# Fitting a minibinder to an Ensifer DUF4180 domain

A patch of protein that mixes oily side chains with charged ones poses an awkward problem: a binder has to cover the oily parts without leaving charges buried and unpaired. Our target, a DUF4180 domain-containing protein from Ensifer, offers such a patch, mostly on helices. All structures and binding changes here come from computation, not experiment.

Target sequence: MEQLVEIGNTRVLRCADEGGLLRVAGDANDFLGDAWAHSADMLAIPVTRLGPDFLNLSTRVAGEVFQKFVNYRMKCAIVGDISGALESSKALGDFVRETNKGNALWFVHDFDALRLKLASAA

Starting minibinder, 67 residues: SEEEDRRFELEFYIALFRAFLRNLQKAKNEKDIAEAKFLYSLFYSFLEENGFSEEEMVEEAFEFERE

Co-folded model of the target and the binder:
């Protein structure tokens, strides 16, 4: 079950582990709708909600989804183990490294790591 | 505000460009170079869709490197 969690000044919608997948750019609308219904500032999306091609940057799915979140000013954290995808793509690794330095999109190993990252930013 | 919205969007696109630079710096073969070029093409595509200046984004990407 999804849950709104307030960490510092950020209202995080912790998306459920089960539910509709992010398979194409249009699927982002469901996640945005859920965030708006909870007045969330950030979506925390477990890797189990990602479609099988999501982290393959050449499909452009992730890029288009994240662009939509950015356009609507919705911060995003992808939560979970992506080591398999990282092993197959240097480009993904560099993308993750650079986005983690910013404030729009983070990749974290688990929700506790997200909690710590948000707390240290406060 | 429109300035905050633009800055939030810029941060994401700058991350794509910086990822391109890091990928290119580490490139050791043609596959690595192709992946770097792909990151750049993604960055450029999003610039055009959102009306951002390539020159502005390149300058901002170098500024973010010092942080």
């Amino acid at each position: 079950m999804e849950q709104l969690v307030e960490i510092g000044n950020t209202r995080v919608l912790r998306c459920a582990d089960e539910g509709g997948l992010l398979r194409v750019a249009g699927d982002a609308n469901d996640f945005l709708g859920d965030a708006w219904a909870h007045s969330a500032d950030m979506l925390a999306i477990p890797v189990t909600r990602l479609g099988p091609d999501f982290l393959n940057l050449s499909t452009r799915v992730a890029g288009e989804v994240f662009q939509k979140f950015v356009n609507y000013r919705m911060k995003c954290a992808i939560v979970g183990d992506i080591s398999g995808a990282l092993e197959s793509s240097k480009a993904l690794g560099d993308f993750v490294r650079e986005t983690n330095k910013g404030n729009a999109l983070w990749f974290v190993h688990d929700f506790d790591a997200l909690r710590l990252k948000l707390a240290s930013a406060a | 505000s429109e300035e905050e919205d633009r800055r939030f969007e810029l941060e994401f696109y700058i991350a794509l460009f910086r990822a391109f630079l890091r990928n290119l710096q580490k490139a050791k073969n043609e596959k690595d170079i192709a992946e770097a070029k792909f990151l750049y093409s993604l960055f450029y595509s999003f610039l055009e869709e959102n009306g951002f200046s390539e020159e502005e984004m390149v300058e901002e990407a170098f500024e973010f490197e010092r942080e």

The starting design has no reliably modelled placement on the target. Each candidate is made from, and compared with, the best design so far. Mutations are always in the binder.

## E35W

E35W, in the binder's second helix, is predicted to be harmful. Neither the glutamate nor the bulky tryptophan yields a trustworthy pose, so contacts cannot tell us why. E35 stays.

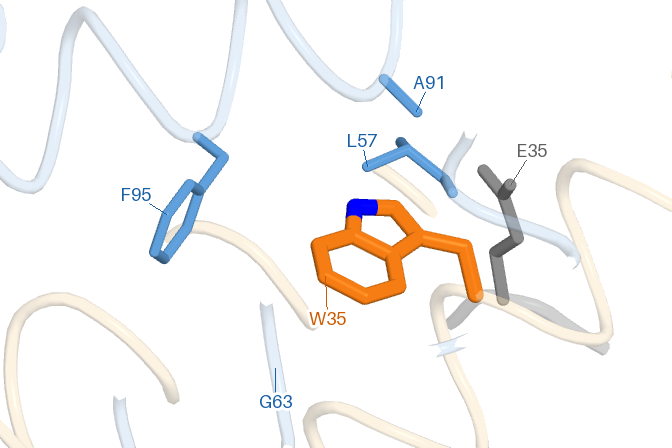
E35W near target L57, A91 and F95, with the old binder overlaid on the new pose (old side chain gray, new orange, target residues blue). The close-ups each come from a single predicted structure, whose polar contacts are dashed; the text follows the consensus of the predictions, so the two can differ.

## E4Y

E4Y, early in the first helix, scores above the starting design and is carried forward. The binder now settles into a defined position, with Y4 hydrogen-bonding to target K75. That bond may help, though the residue was not previously seen in any pose that allows a comparison.

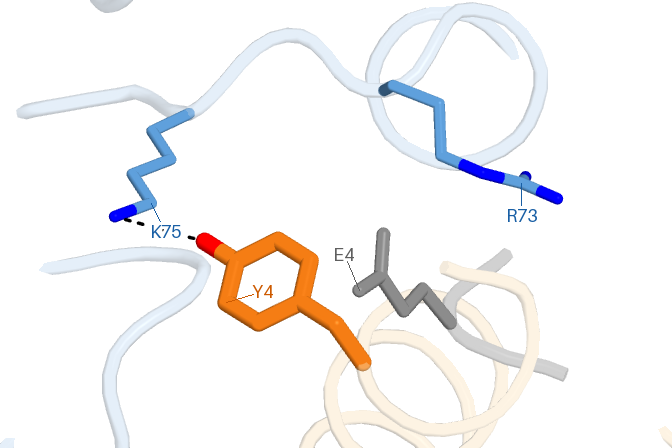
E4Y with target R73 and K75.

## Y4R, F8Y and E11R

Together, Y4R, F8Y and E11R score far below the best design so far and are dropped. Previously, Y4 bonded to target K75, F8 lay against V70, R73, K75 and A104, and E11 hydrogen-bonded to N103. Now the pose is uncertain. Adding arginines near a positive patch may cause repulsion, but no single mutation can be blamed.

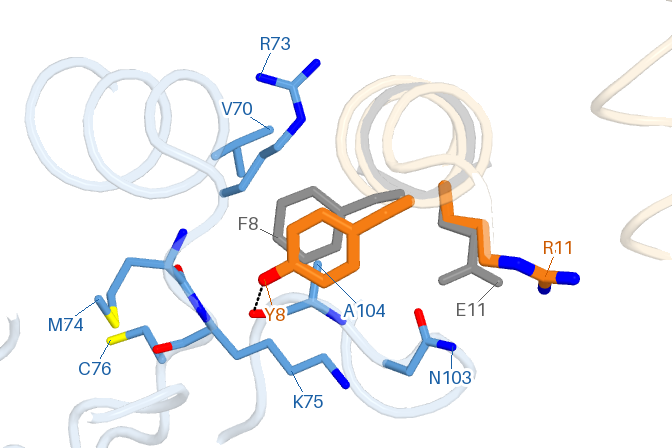
F8Y and E11R with target V70, R73, K75 and N103.

## Y4L, L16Y and E35Q

The predicted effect of Y4L, L16Y and E35Q is strongly negative, and the binder again lacks a dependable placement. Leucine cannot make Y4's hydrogen bond, and tyrosine may crowd the spot where L16 met target F95. Glutamine neutralizes E35, which bonded to target S89 and the backbone of K90 and A91. None is kept.

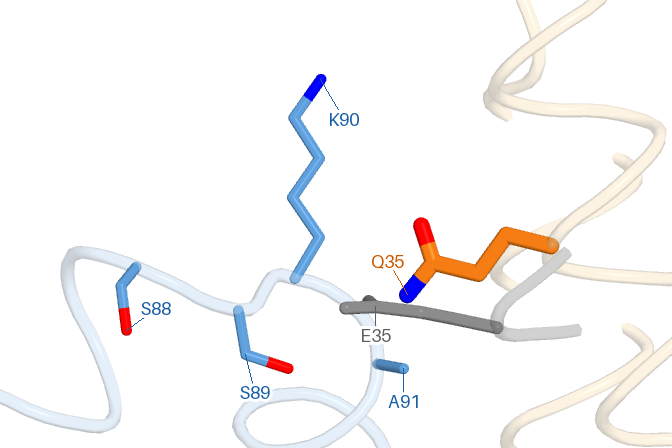
E35Q with target S88, S89, K90 and A91.

## F8Y

Alone, F8Y is predicted to be harmful and is set aside. The ring still touches target K75 and A104 but leaves V70 and R73, and binder E9 loses its salt bridge to R73. In this background, the added hydroxyl seems to shift the first helix's seating.

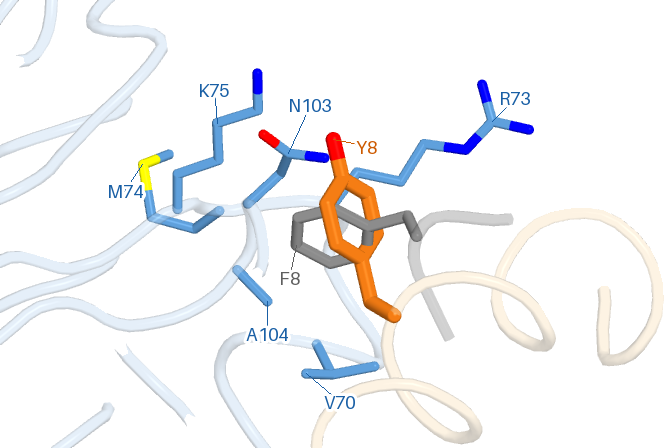
F8Y with target V70, R73, K75 and A104.

## N23A, E35D and S41E

N23A, E35D and S41E are predicted to be helpful as a group, and all are adopted. At binder position 41, a hydrogen bond to target R60 becomes a salt bridge, a plausible source of the gain. A23 stays against target A91, giving up the asparagine's side-chain bond to D94. The shorter D35 retains the bond to S89 but not those to the neighboring backbone.

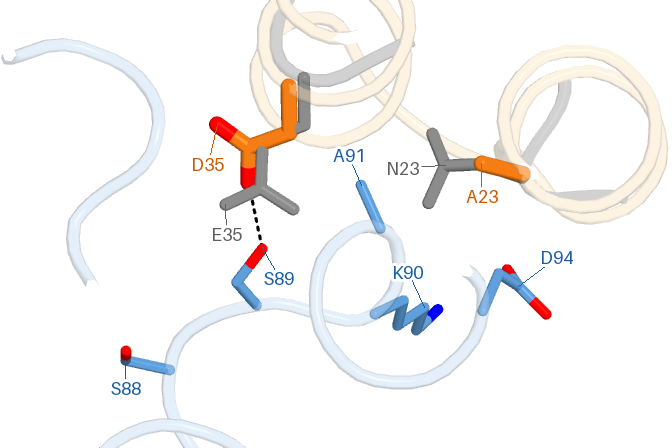
E35D and N23A with target S89, K90, A91 and D94.

## F38Y

F38Y, in the second helix, is predicted to be harmless but no improvement, so F38 remains. Phenylalanine rests on target L57, S58 and R60. Tyrosine trades S58 for G63 and hydrogen-bonds to R60's backbone, while binder L39 loses contact with L57 and A91. The gains and losses may cancel.

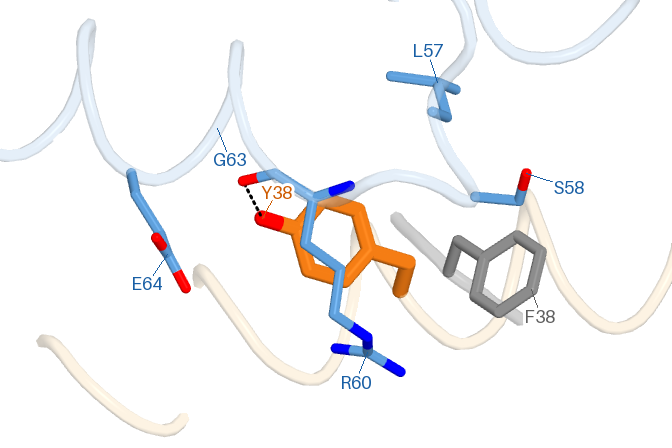
F38Y with target L57, S58, R60 and G63.

## F46L

F46L scores below the best design so far and is discarded. Both side chains touch target Q67, so the local contacts explain little. Farther away, binder A19, A23 and K26 lose packing against target E98, A91 and D94, suggesting that the ring helps position the binder.

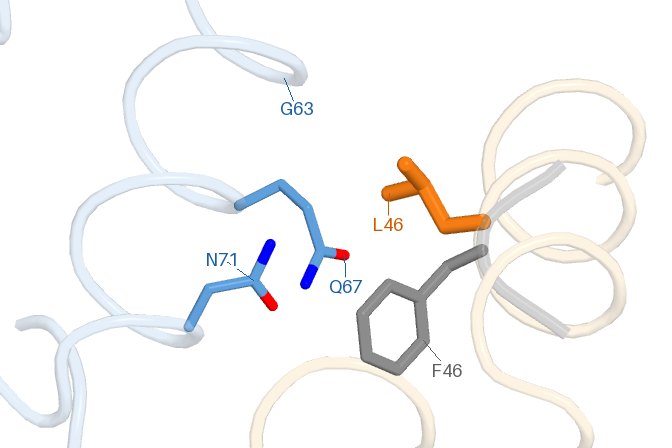
F46L with target G63, Q67 and N71.

## E9K

For E9K, the predicted effect is positive, and lysine is kept. In the current design, E9 merely rests on target V70. K9 reaches N71 as well, and binder N50 gains a hydrogen bond to N71. Lysine's longer hydrocarbon stem may cover this edge better.

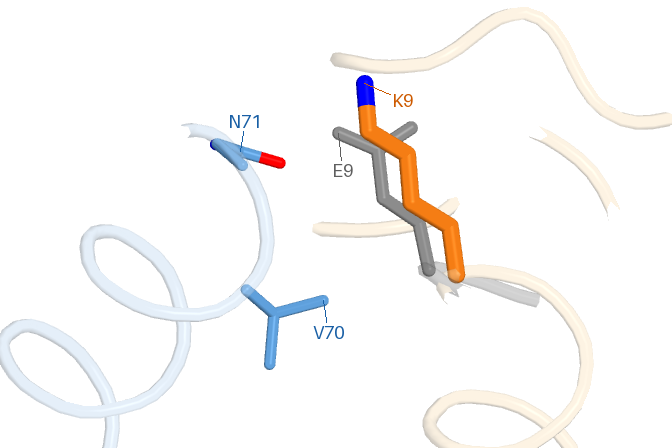
E9K with target V70 and N71.

## Y4E, F17Y and S45N

Y4E, F17Y and S45N score level with the best design so far and are not retained. By now Y4 only grazes target K75, and E4 likewise grazes R73. Neither residue at position 17 contacts the target consistently, and both at 45 just brush Q67. Such marginal contacts fit the neutral result.

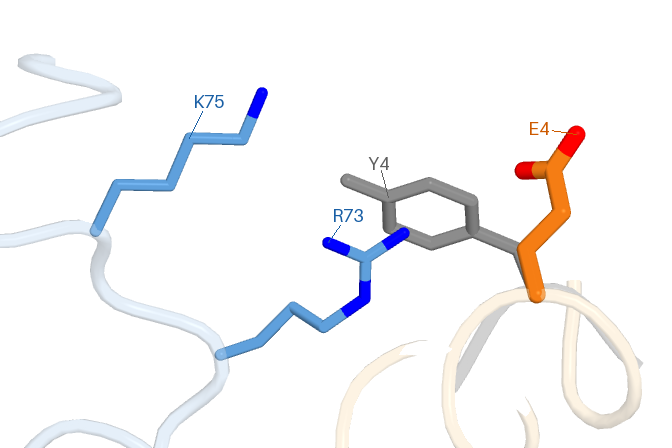
Y4E with target R73 and K75.

## F8Y, L16V and D32E

Combining F8Y, L16V and D32E is predicted to be helpful, and all are carried forward. This time Y8 preserves the ring's contacts with target V70, R73, K75 and A104. V16 still meets F95, and E32 maintains the salt bridge to K90. These unchanged partners leave the gain unexplained: F8Y may suit the new background, or its companions may outweigh its cost.

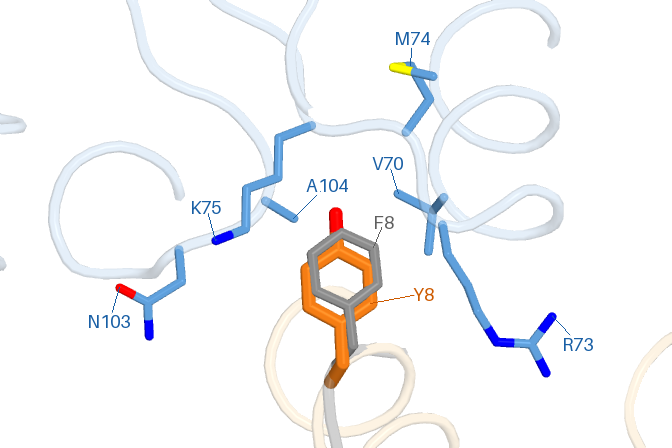
F8Y with target V70, R73, K75 and A104.

## F12K

F12K is predicted to be severely harmful and is rejected. In the first helix, F12 nestles among target V70, T99, A104 and L105; with lysine, no convincing pose remains. The likely reason is that a charged chain replaces a ring in a largely nonpolar pocket.

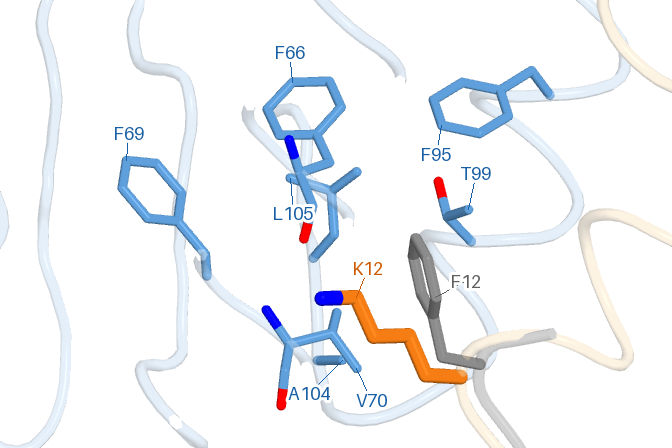
F12K, overlaid on the earlier design's pose, with target V70, T99, A104 and L105.

## A15Y, A23G and K31R

A15Y, A23G and K31R together score far below the best design so far and are abandoned. Y15 extends beyond target E98 to K101 and G102, but binder V16 and A19 lose contact with F95, and F12 with T99. G23 leaves target A91, and R31 loses the lysine's bond to the S88 backbone. New peripheral contacts apparently cannot replace central packing.

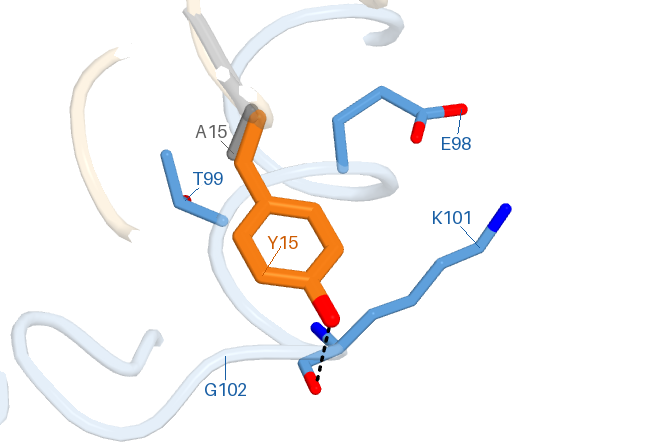
A15Y with target E98, T99, K101 and G102.

## F38A

The predicted effect of F38A is neutral, and F38 stays. Alanine still touches target L57 and R60, though not S58, while binder D35 gains contacts with L57, S89 and A91. With tyrosine also tolerated, this position seems to need no particular size.

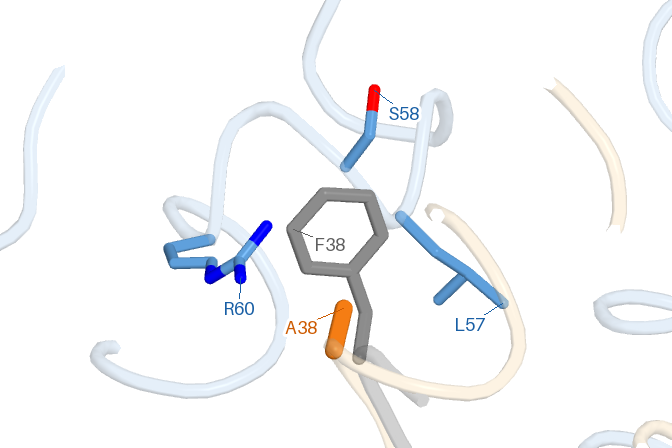
F38A with target L57, S58 and R60.

## A23G, E41D and E49D

As a set, A23G, E41D and E49D are predicted to be very harmful and are dropped. G23 loses target A91, D41 loses the salt bridge to R60, and D49 loses the hydrogen bonds to Q67 and N71. The aspartates may simply fall short, and glycine can weaken a helix, but their shares cannot be separated.

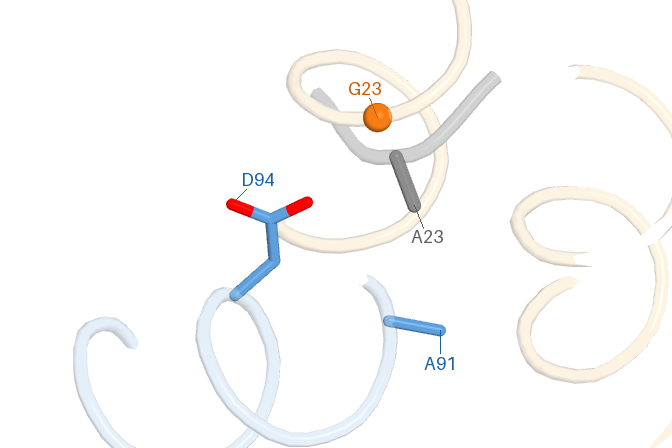
A23G with target A91 and D94.

## S45N

S45N is predicted to be harmless, with no gain to justify keeping it. S45 hydrogen-bonds to target Q67 in this design, whereas asparagine only skims it. That bond appears dispensable, or is offset by a new salt bridge from binder R18 to target E98.

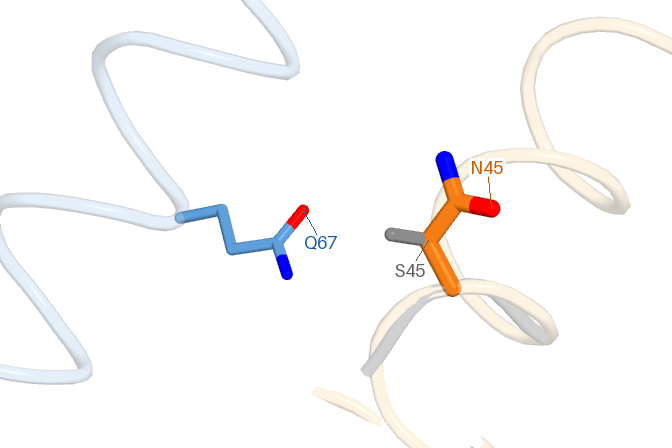
S45N with target Q67.

## What this target wants

The best design overall carries E4Y, F8Y, E9K, L16V, N23A, D32E, E35D and S41E. It scores far above the start, and its interface is predicted with confidence.

Final sequence: SEEYDRRYKLEFYIAVFRAFLRALQKAKNEKEIADAKFLYELFYSFLEENGFSEEEMVEEAFEFERE

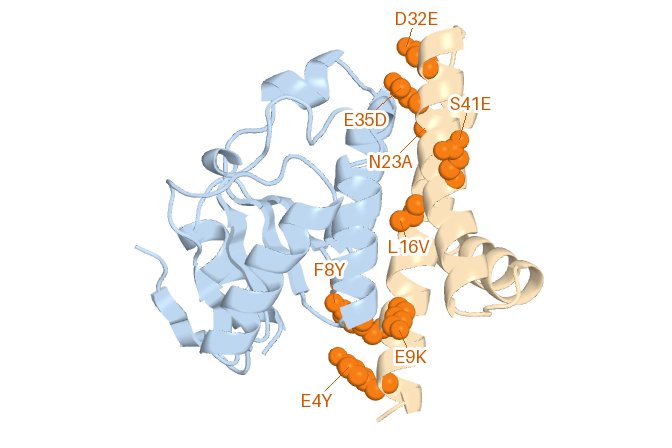
The final complex, with the target pale blue, the binder pale orange and the mutated side chains as orange spheres.

The predictions favor a nonpolar center. Binder F12 fills the pocket by target V70 and L105, Y8 lays a ring alongside, and aliphatic V16, A19 and L39 gather around target F95. Alanine suits positions 15 and 23, and phenylalanine is preferred to leucine at 46.

Around that center, the modelled interface favors polar side chains with enough reach. Binder D5, E32 and E41 pair with target R73, K90 and R60, while R22 and K26 pair with E98 and D94. Binder E49 bonds to target Q67 and N71, and K9 lies across V70 and N71. Positions 38 and 45 look more forgiving.

The clearest thing to avoid is lysine at position 12. Glycine at 23, tyrosine at 15 or 16, arginine at 4 or 11, and shortened acids at 41 and 49 also deserve caution, though each was tested only alongside other mutations.